The site considered here, on a DUF2019 domain-containing protein from Bacteroidota, poses a problem of mixed chemistry. Its helices and loops set aliphatic and aromatic side chains among hydroxyls, amides and charges, so a binder must cover nonpolar surface while compensating any polar group it takes out of water. The binder is a 72-residue minibinder with three helices.

Target sequence: MDTMMTKDNIKTKFLIEAIEWGKAIAVGDKKNVNKLHKKIQDLYTKAKELNHTNVFSELLSDPDENVRLWAATFTLKSFPDLAERTLEDLSKLTSITGLSAKTTLDLWRQGMLNLL

Starting binder: DPEREARQTQRLRYAFTRLLQENVDDSLTTDEEWDAFIDRQYDRARRAGRAAGYPAPVIKLGFLLAIGFVPR

A model of the two together, with the target as the first chain:
């Protein structure tokens, strides 16, 4: 039985969950937004436990803007300058993701981002 | 006006983030308890946002985005 998640497994699950989170937001599916947020947060917690959090910094240029949003969020502690620049660039989008990036960046700068 | 709605959504997102963070409870452990908690806070957010004159779609989007800032 393989009881340890690899870095690649974490990356694959994260990509799926972040993209699906974006879809749930777009259609207004509150229950699924809540469930996917939990899954994404649990995956970050697991990555910290396994010392695999550098996987998120590898995804800062992914083509999906919701992948970039969550990857930048989870990179803030390790590489704050790079993650902040990514969030700044995302915040210029007129999309829902842009609104989320601006809030994430504002809360981080105020010391009020409690996800990490 | 899309720009106005974006500003309203962002304002509500901050307010609803605070609402969720102030009301989250360590006893919430199961998916069902979390769903019920989120439903209760959404009912509160919807009522407060409507009383303050915000459009329903703006309230819902602001709340959905705020869910992402609740520590789990």
């Amino acid at each position: 039985m393989d009881t340890m998640m690899t870095k690649d497994n974490i990356k694959t699950k994260f990509l799926i969950e972040a993209i699906e989170w974006g879809k749930a937001i777009a259609v207004g599916d509150k229950k699924n937004v809540n469930k996917l947020h939990k899954k994404i947060q649990d995956l970050y917690t697991k990555a910290k436990e396994l010392n695999h959090t550098n996987v998120f910094s590898e995804l800062l240029s992914d083509p999906d803007e919701n992948v970039r949003l969550w990857a930048a969020t989870f990179t803030l502690k390790s590489f704050p300058d790079l993650a902040e620049r990514t969030l700044e660039d995302l915040s210029k989008l007129t999309s829902i993701t842009g609104l989320s990036a601006k809030t994430t960046l504002d809360l981080w700068r105020q010391g009020m981002l409690n996800l990490l | 006006d899309p720009e106005r709605e974006a500003r309203q959504t962002q304002r509500l997102r901050y307010a609803f983030t605070r609402l969720l963070q102030e009301n989250v409870d360590d006893s919430l452990t199961t998916d069902e308890e979390w769903d019920a908690f989120i439903d209760r806070q959404y009912d509160r957010a919807r009522r407060a946002g409507r009383a303050a004159g915000y459009p329903a779609p703006v309230i819902k989007l602001g709340f959905l985005l705020a869910i992402g800032f609740v520590p789990r």

At the outset, binder helix 1 lies against the target's Leu99 to Asp106, helix 2 meets its Lys30 and Asn34, and helix 3 touches both regions. Each mutant is made from the best design so far, called the template, and compared with it. All structures and binding effects are computed rather than measured, and may be mistaken.

## Mutant 1: D31V, V70Y

With D31V and V70Y, predicted binding is reduced. Val31 gains packing against target Lys38, but Tyr70 merely keeps the backbone hydrogen bond that valine made to target His37. Binder Gln10 and Arg13 also exchange hydrogen-bond partners, and no single contact clearly explains the loss.

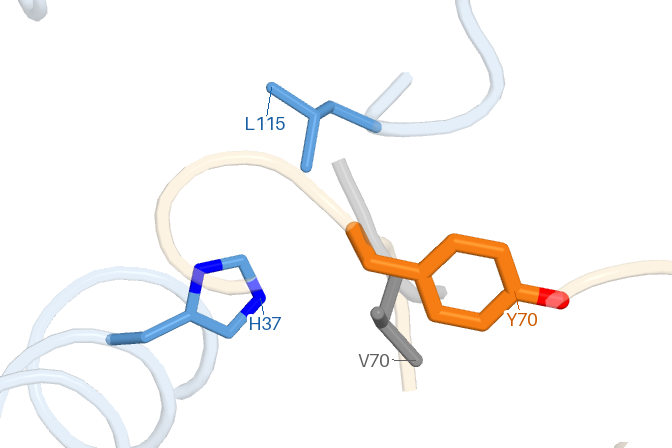
V70Y beside target His37 and Leu115, with the old side chain gray, the new one orange and target residues blue. Each close-up shows one of several predicted models, with close polar atoms joined by dashes; the description keeps to bonds found in a majority of the models.

## Mutant 2: Y42F, L65R

The pair Y42F and L65R is predicted to be severely damaging. In the template, Tyr42 rests against target Lys30, and Leu65 against target Trp21, Ile25 and Ile96. The mutant cannot be placed reliably, but a charge in that nonpolar patch seems a likelier cause than a missing hydroxyl.

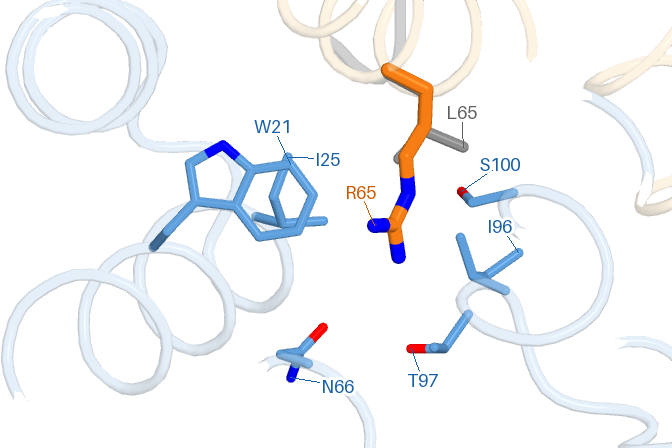
L65R with target Trp21, Ile25 and Ile96.

## Mutant 3: L65F, I67Y

Combining L65F and I67Y sharply decreases predicted affinity, and no dependable binding geometry emerges. Both replacements put rings on helix 3, where Ile67 had fitted against target Val33, Asn34 and His37. Since phenylalanine and tyrosine retain much nonpolar surface, the difficulty may be shape.

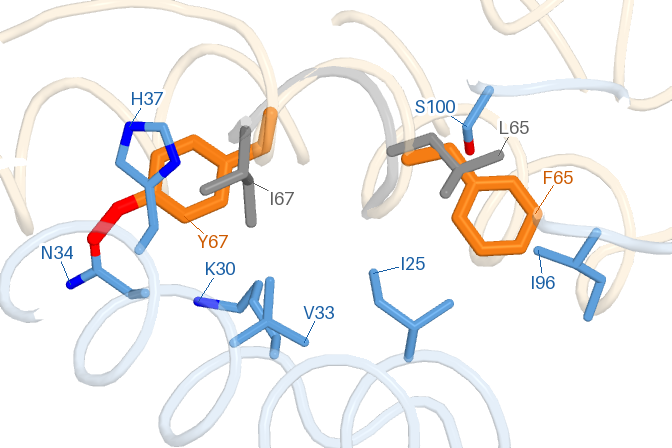
L65F and I67Y among target Ile25, Val33, Asn34, His37 and Ile96.

## Mutant 4: F63Y, G68Y, R72N

The mutant carrying F63Y, G68Y and R72N comes out behind in the prediction. Where glycine made little contact, Tyr68 reaches target Trp21, Leu69, Trp70 and Leu115 and hydrogen-bonds to Thr73. However, Tyr63 largely withdraws from target Lys30, and Asn72 lacks the arginine's hydrogen bonds to target Asn34. These losses, or the cost of accommodating a ring at 68, may outweigh the added packing.

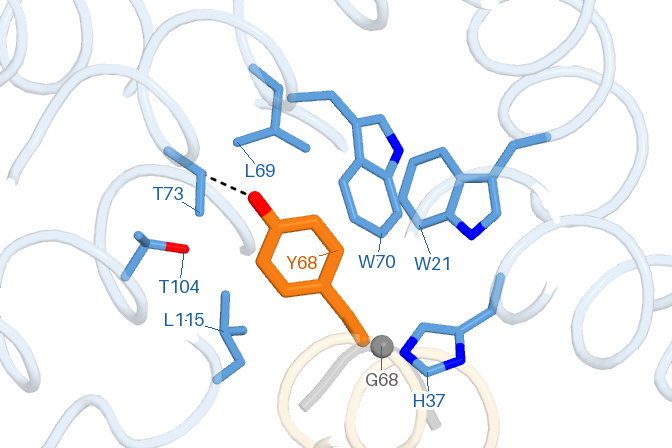
G68Y among target Trp21, Leu69, Trp70, Thr73 and Leu115.

## Mutant 5: Y14T, L65Y, I67H

Y14T, L65Y and I67H together greatly reduce predicted binding, leaving the binder's position uncertain. The tyrosine that met target Thr103 and hydrogen-bonded to Asp106 is removed, and two aliphatic contacts on helix 3 become more polar rings. Any of these could be responsible.

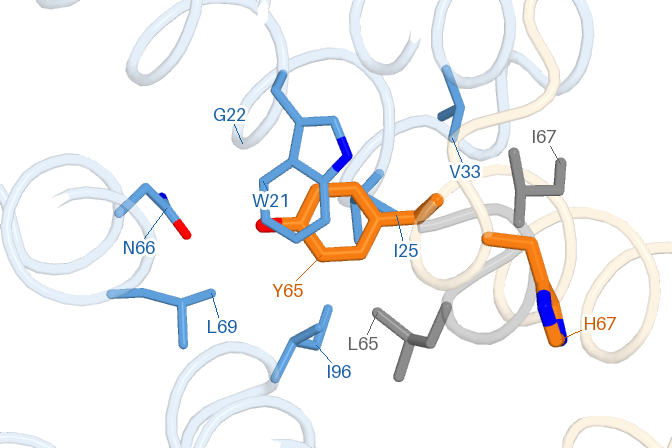
L65Y and I67H, laid onto the template's pose, near target Trp21, Ile25, Val33 and Ile96.

## Mutant 6: G68V, P71Q

When G68V accompanies P71Q, predicted affinity decreases. The template's Gly68 only grazes target His37, Trp70 and Leu115, as its Pro71 does target Asn114 and Leu115. The mutant yields no trustworthy structure, so crowding by the branched valine and loosening of the binder's tail remain conjectures.

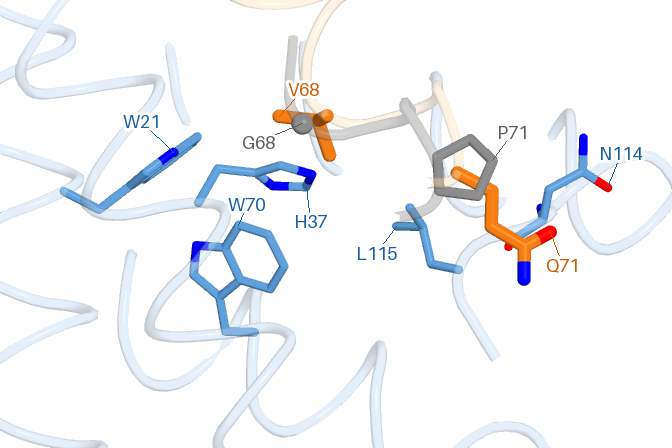
G68V and P71Q with target His37, Trp70, Asn114 and Leu115.

## Mutant 7: A6I, Q10W, I67Y

A6I, Q10W and I67Y put the mutant far behind in the prediction, with no settled placement. Binder Ala6 was peripheral, but Gln10 hydrogen-bonded to target Thr103 and the Leu99 backbone. Tryptophan is unlikely to reproduce those bonds, and tyrosine may be too bulky for the isoleucine's place beside target Val33.

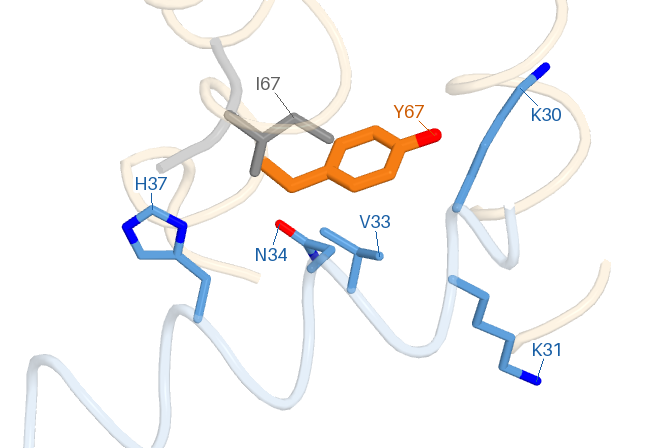
I67Y beside target Val33, Asn34 and His37.

## Mutant 8: A6W, L65Y

Introducing A6W with L65Y is predicted to be highly damaging, and the new contacts cannot be assigned with confidence. Tryptophan may intrude where alanine just brushed target Leu99. Still, the recurring losses when binder Leu65 is replaced suggest that the patch around target Ile25 and Ile96 suits leucine's shape.

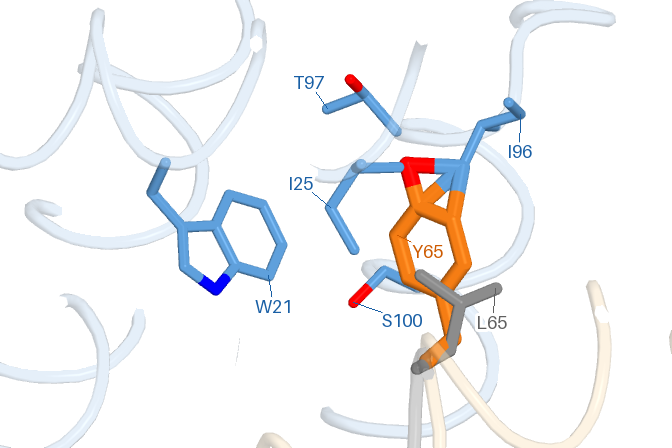
L65Y against target Trp21, Ile25 and Ile96.

## Mutant 9: Q21R, G68A, F69Y

With Q21R, G68A and F69Y, predicted binding is greatly improved. Arg21 hydrogen-bonds to the backbone of target Met112 and Leu113, a loop that glutamine scarcely reached, and Ala68 sets a methyl group against target Trp70. Tyr69 preserves phenylalanine's packing with target Thr103, Thr104, Leu107 and Leu113 while adding hydrogen bonds to Thr104 and the Ser100 backbone.

A ring tipped with a hydroxyl plausibly suits a pocket that is both nonpolar and polar, although the credit cannot be divided among the replacements. All three pass into the new template.

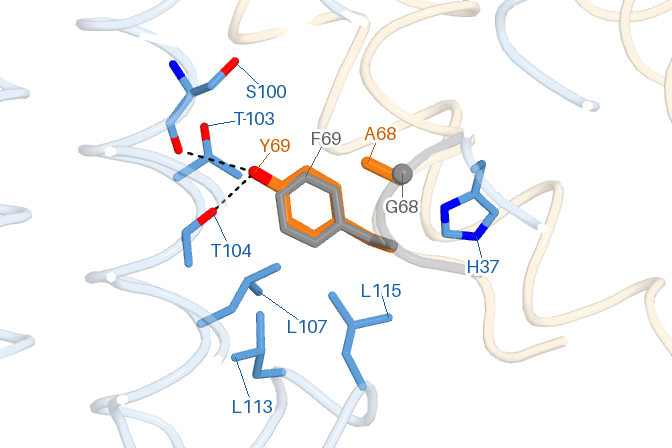
F69Y and G68A with target His37, Ser100, Thr103, Thr104, Leu107 and Leu113.

## Mutant 10: I38Q, Y42D, K60N

The replacements I38Q, Y42D and K60N cause a large decrease in predicted affinity. In the template, Ile38 and Tyr42 lie against target Lys30, while Lys60 hydrogen-bonds to the backbone of target Gly28. No reliable complex is obtained, but the target lysine's hydrocarbon stem may need cover that an added negative charge cannot supply.

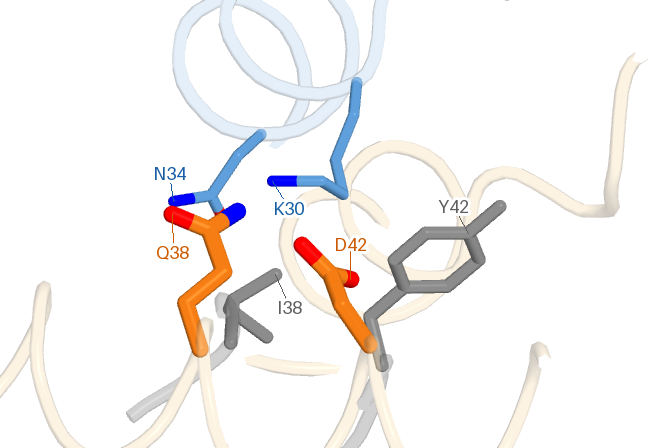
I38Q and Y42D, superimposed on the template's pose, beside target Lys30 and Asn34.

## Mutant 11: L61H, F63L

L61H with F63L comes out far behind in the prediction, and its binding mode is unresolved. The template's Leu61 contacts target Ile96, whereas its Phe63 now only skims target Lys30. A polar imidazole in place of the leucine is therefore the more likely cause.

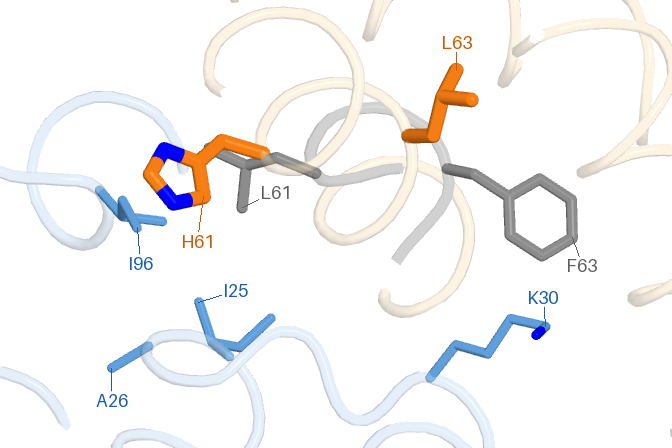
L61H and F63L near target Ile25, Lys30 and Ile96.

## Mutant 12: R21A, L61K

After R21A and L61K, predicted binding is much reduced. Ala21 gives up the hydrogen bonds to target Met112 and Leu113. Lys61 finds the backbone of target Ile25 but abandons leucine's packing against Ile96, probably a poor exchange beside a nonpolar patch.

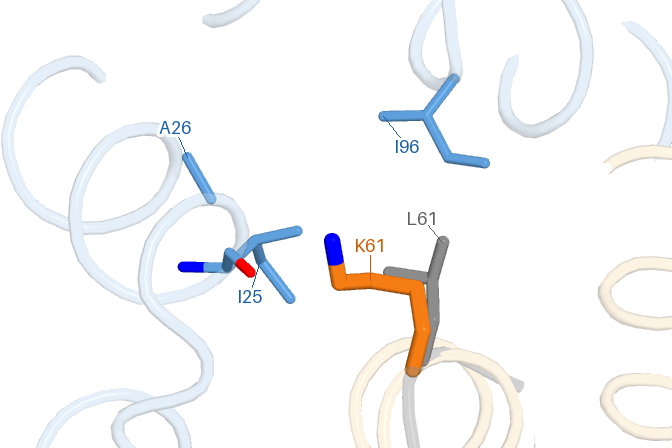
L61K with target Ile25, Ala26 and Ile96.

## Mutant 13: I38L, I67N

Together, I38L and I67N are predicted to be strongly damaging. Binder residue 38 shifts its packing from target Lys30 to Asn34. Asn67 keeps its backbone hydrogen bond to target His37 but loses isoleucine's packing there, which suggests that the nonpolar side chain contributes something the backbone bond cannot.

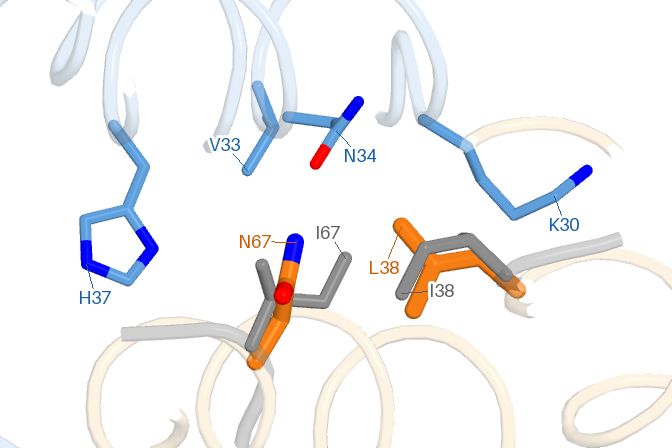
I67N and I38L among target Lys30, Val33, Asn34 and His37.

## Mutant 14: R13L, A68S

With R13L and A68S, predicted affinity increases. Leu13 stays against target Thr103 while surrendering arginine's hydrogen bonds to Leu99, Ser100 and Thr103. Ser68 retains the contact with target Trp70 and hydrogen-bonds to Trp21 and, through its own backbone, to His37. Binder Thr9 and Leu65 now touch target Leu99, and Leu65 regains target Trp21.

Serine may offer a polar partner with little added bulk, and the arginine's bonds may not have repaid the cost of removing its water. Both replacements join the template.

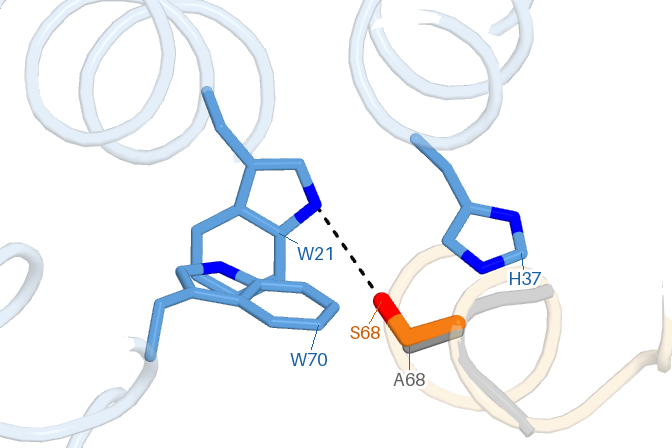
A68S beside target Trp21, His37 and Trp70.

## Mutant 15: L61Y, Y69K

The L61Y and Y69K mutant falls behind in the prediction. Tyr61 keeps target Ile96, adding contact with Ile25 and a hydrogen bond to the Ala26 backbone. Lys69 still hydrogen-bonds to target Ser100 and Thr104 but loses the ring's packing with Thr104 and Leu113. Burying a charge there may be costly, although the larger residue at 61 could also contribute.

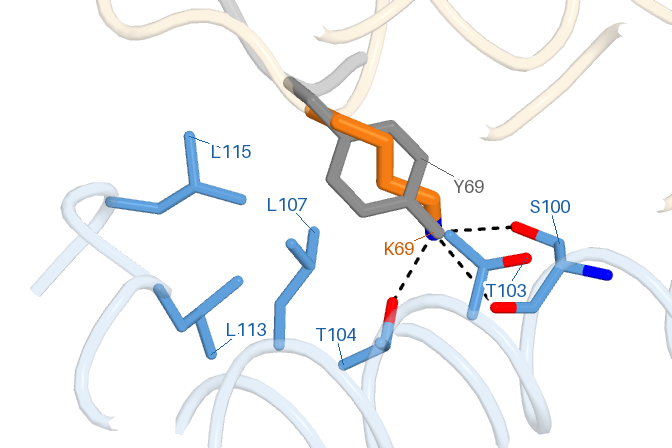
Y69K among target Ser100, Thr103, Thr104, Leu107 and Leu113.

## Mutant 16: L13M, D35W, Y42W

L13M, D35W and Y42W reduce predicted binding. Met13 adds contact with target Leu99, and both tryptophans lie against target Lys30, but the aspartate's hydrogen bond to target Asn34 disappears. Binder Gln10 and Arg21 also lose bonds to the target backbone, so the extra bulk may disturb the wider fit.

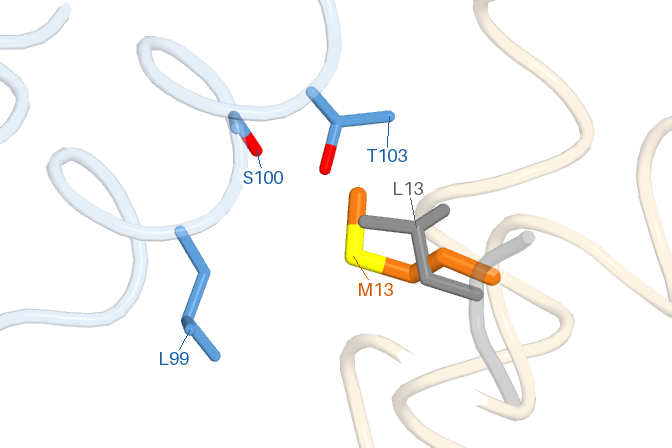
L13M with target Leu99, Ser100 and Thr103.

## Mutant 17: R21E, L61F, L64P

For R21E, L61F and L64P, predicted affinity decreases steeply. Glu21 cannot donate arginine's hydrogen bonds to the target backbone, while Phe61 remains on target Ile96. Leu64 had touched target Gly28 and Lys30, but Pro64 faces Trp21, Ile25 and Ile96. With binder Gln10 and Asp35 losing hydrogen bonds too, proline may be distorting helix 3 and displacing the binder.

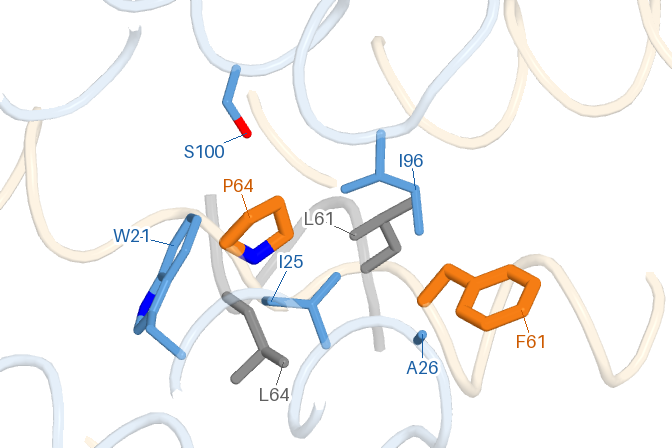
L64P and L61F near target Trp21, Ile25 and Ile96, with the old binder laid onto the new pose.

## Mutant 18: R21T, I38T

R21T and I38T leave predicted binding essentially unchanged, and the template is retained. Thr21 makes no stable contact where arginine bonded to the target loop, while Thr38 trades packing against target Lys30 for hydrogen bonds to Lys30 and Asn34. Either the gains offset the losses, or Arg21 matters less than its contacts imply.

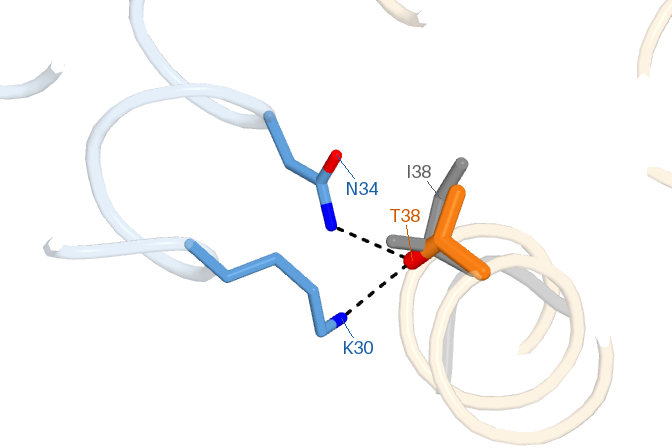
I38T beside target Lys30 and Asn34.

## The resulting interface

The best design overall is mutant 14, which carries R13L, Q21R, G68S and F69Y relative to the start. Its predicted binding is greatly improved, and its interface is modelled with confidence.

Final binder: DPEREARQTQRLLYAFTRLLRENVDDSLTTDEEWDAFIDRQYDRARRAGRAAGYPAPVIKLGFLLAISYVPR

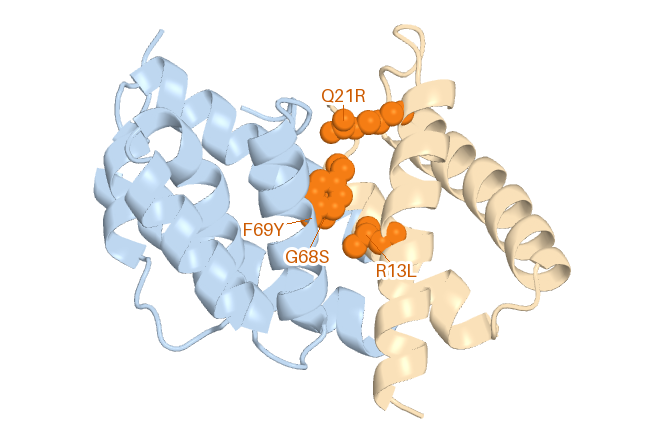
The final complex, with the target pale blue, the binder pale orange and the side chains that differ from the start as orange spheres.

Because every mutant combines replacements, preferences at single positions are inferences. The predictions favor an interface carried by binder helix 3, with aliphatic side chains at 61, 64, 65 and 67: Leu61 and Leu65 on the patch around target Ile96, Leu64 by target Gly28 and Lys30, and Ile67 by target Val33 and Asn34. Position 68 suits a small residue, such as a serine that bonds to target Trp21, and position 69 a tyrosine that both packs and hydrogen-bonds at target Thr104.

Around this core, the favored binder keeps Gln10, Leu13 and Tyr14 against target Thr103, Asp35 bonded to target Asn34, and Asp39 and Tyr42 at target Lys30. Binder positions 21 and 38 allow some latitude, accepting threonine together. The predictions disfavor charges, polar groups or rings in place of the aliphatic residues at 61, 65 and 67, proline within helix 3, lysine at 69, and added bulk that gains contacts at the expense of existing hydrogen bonds.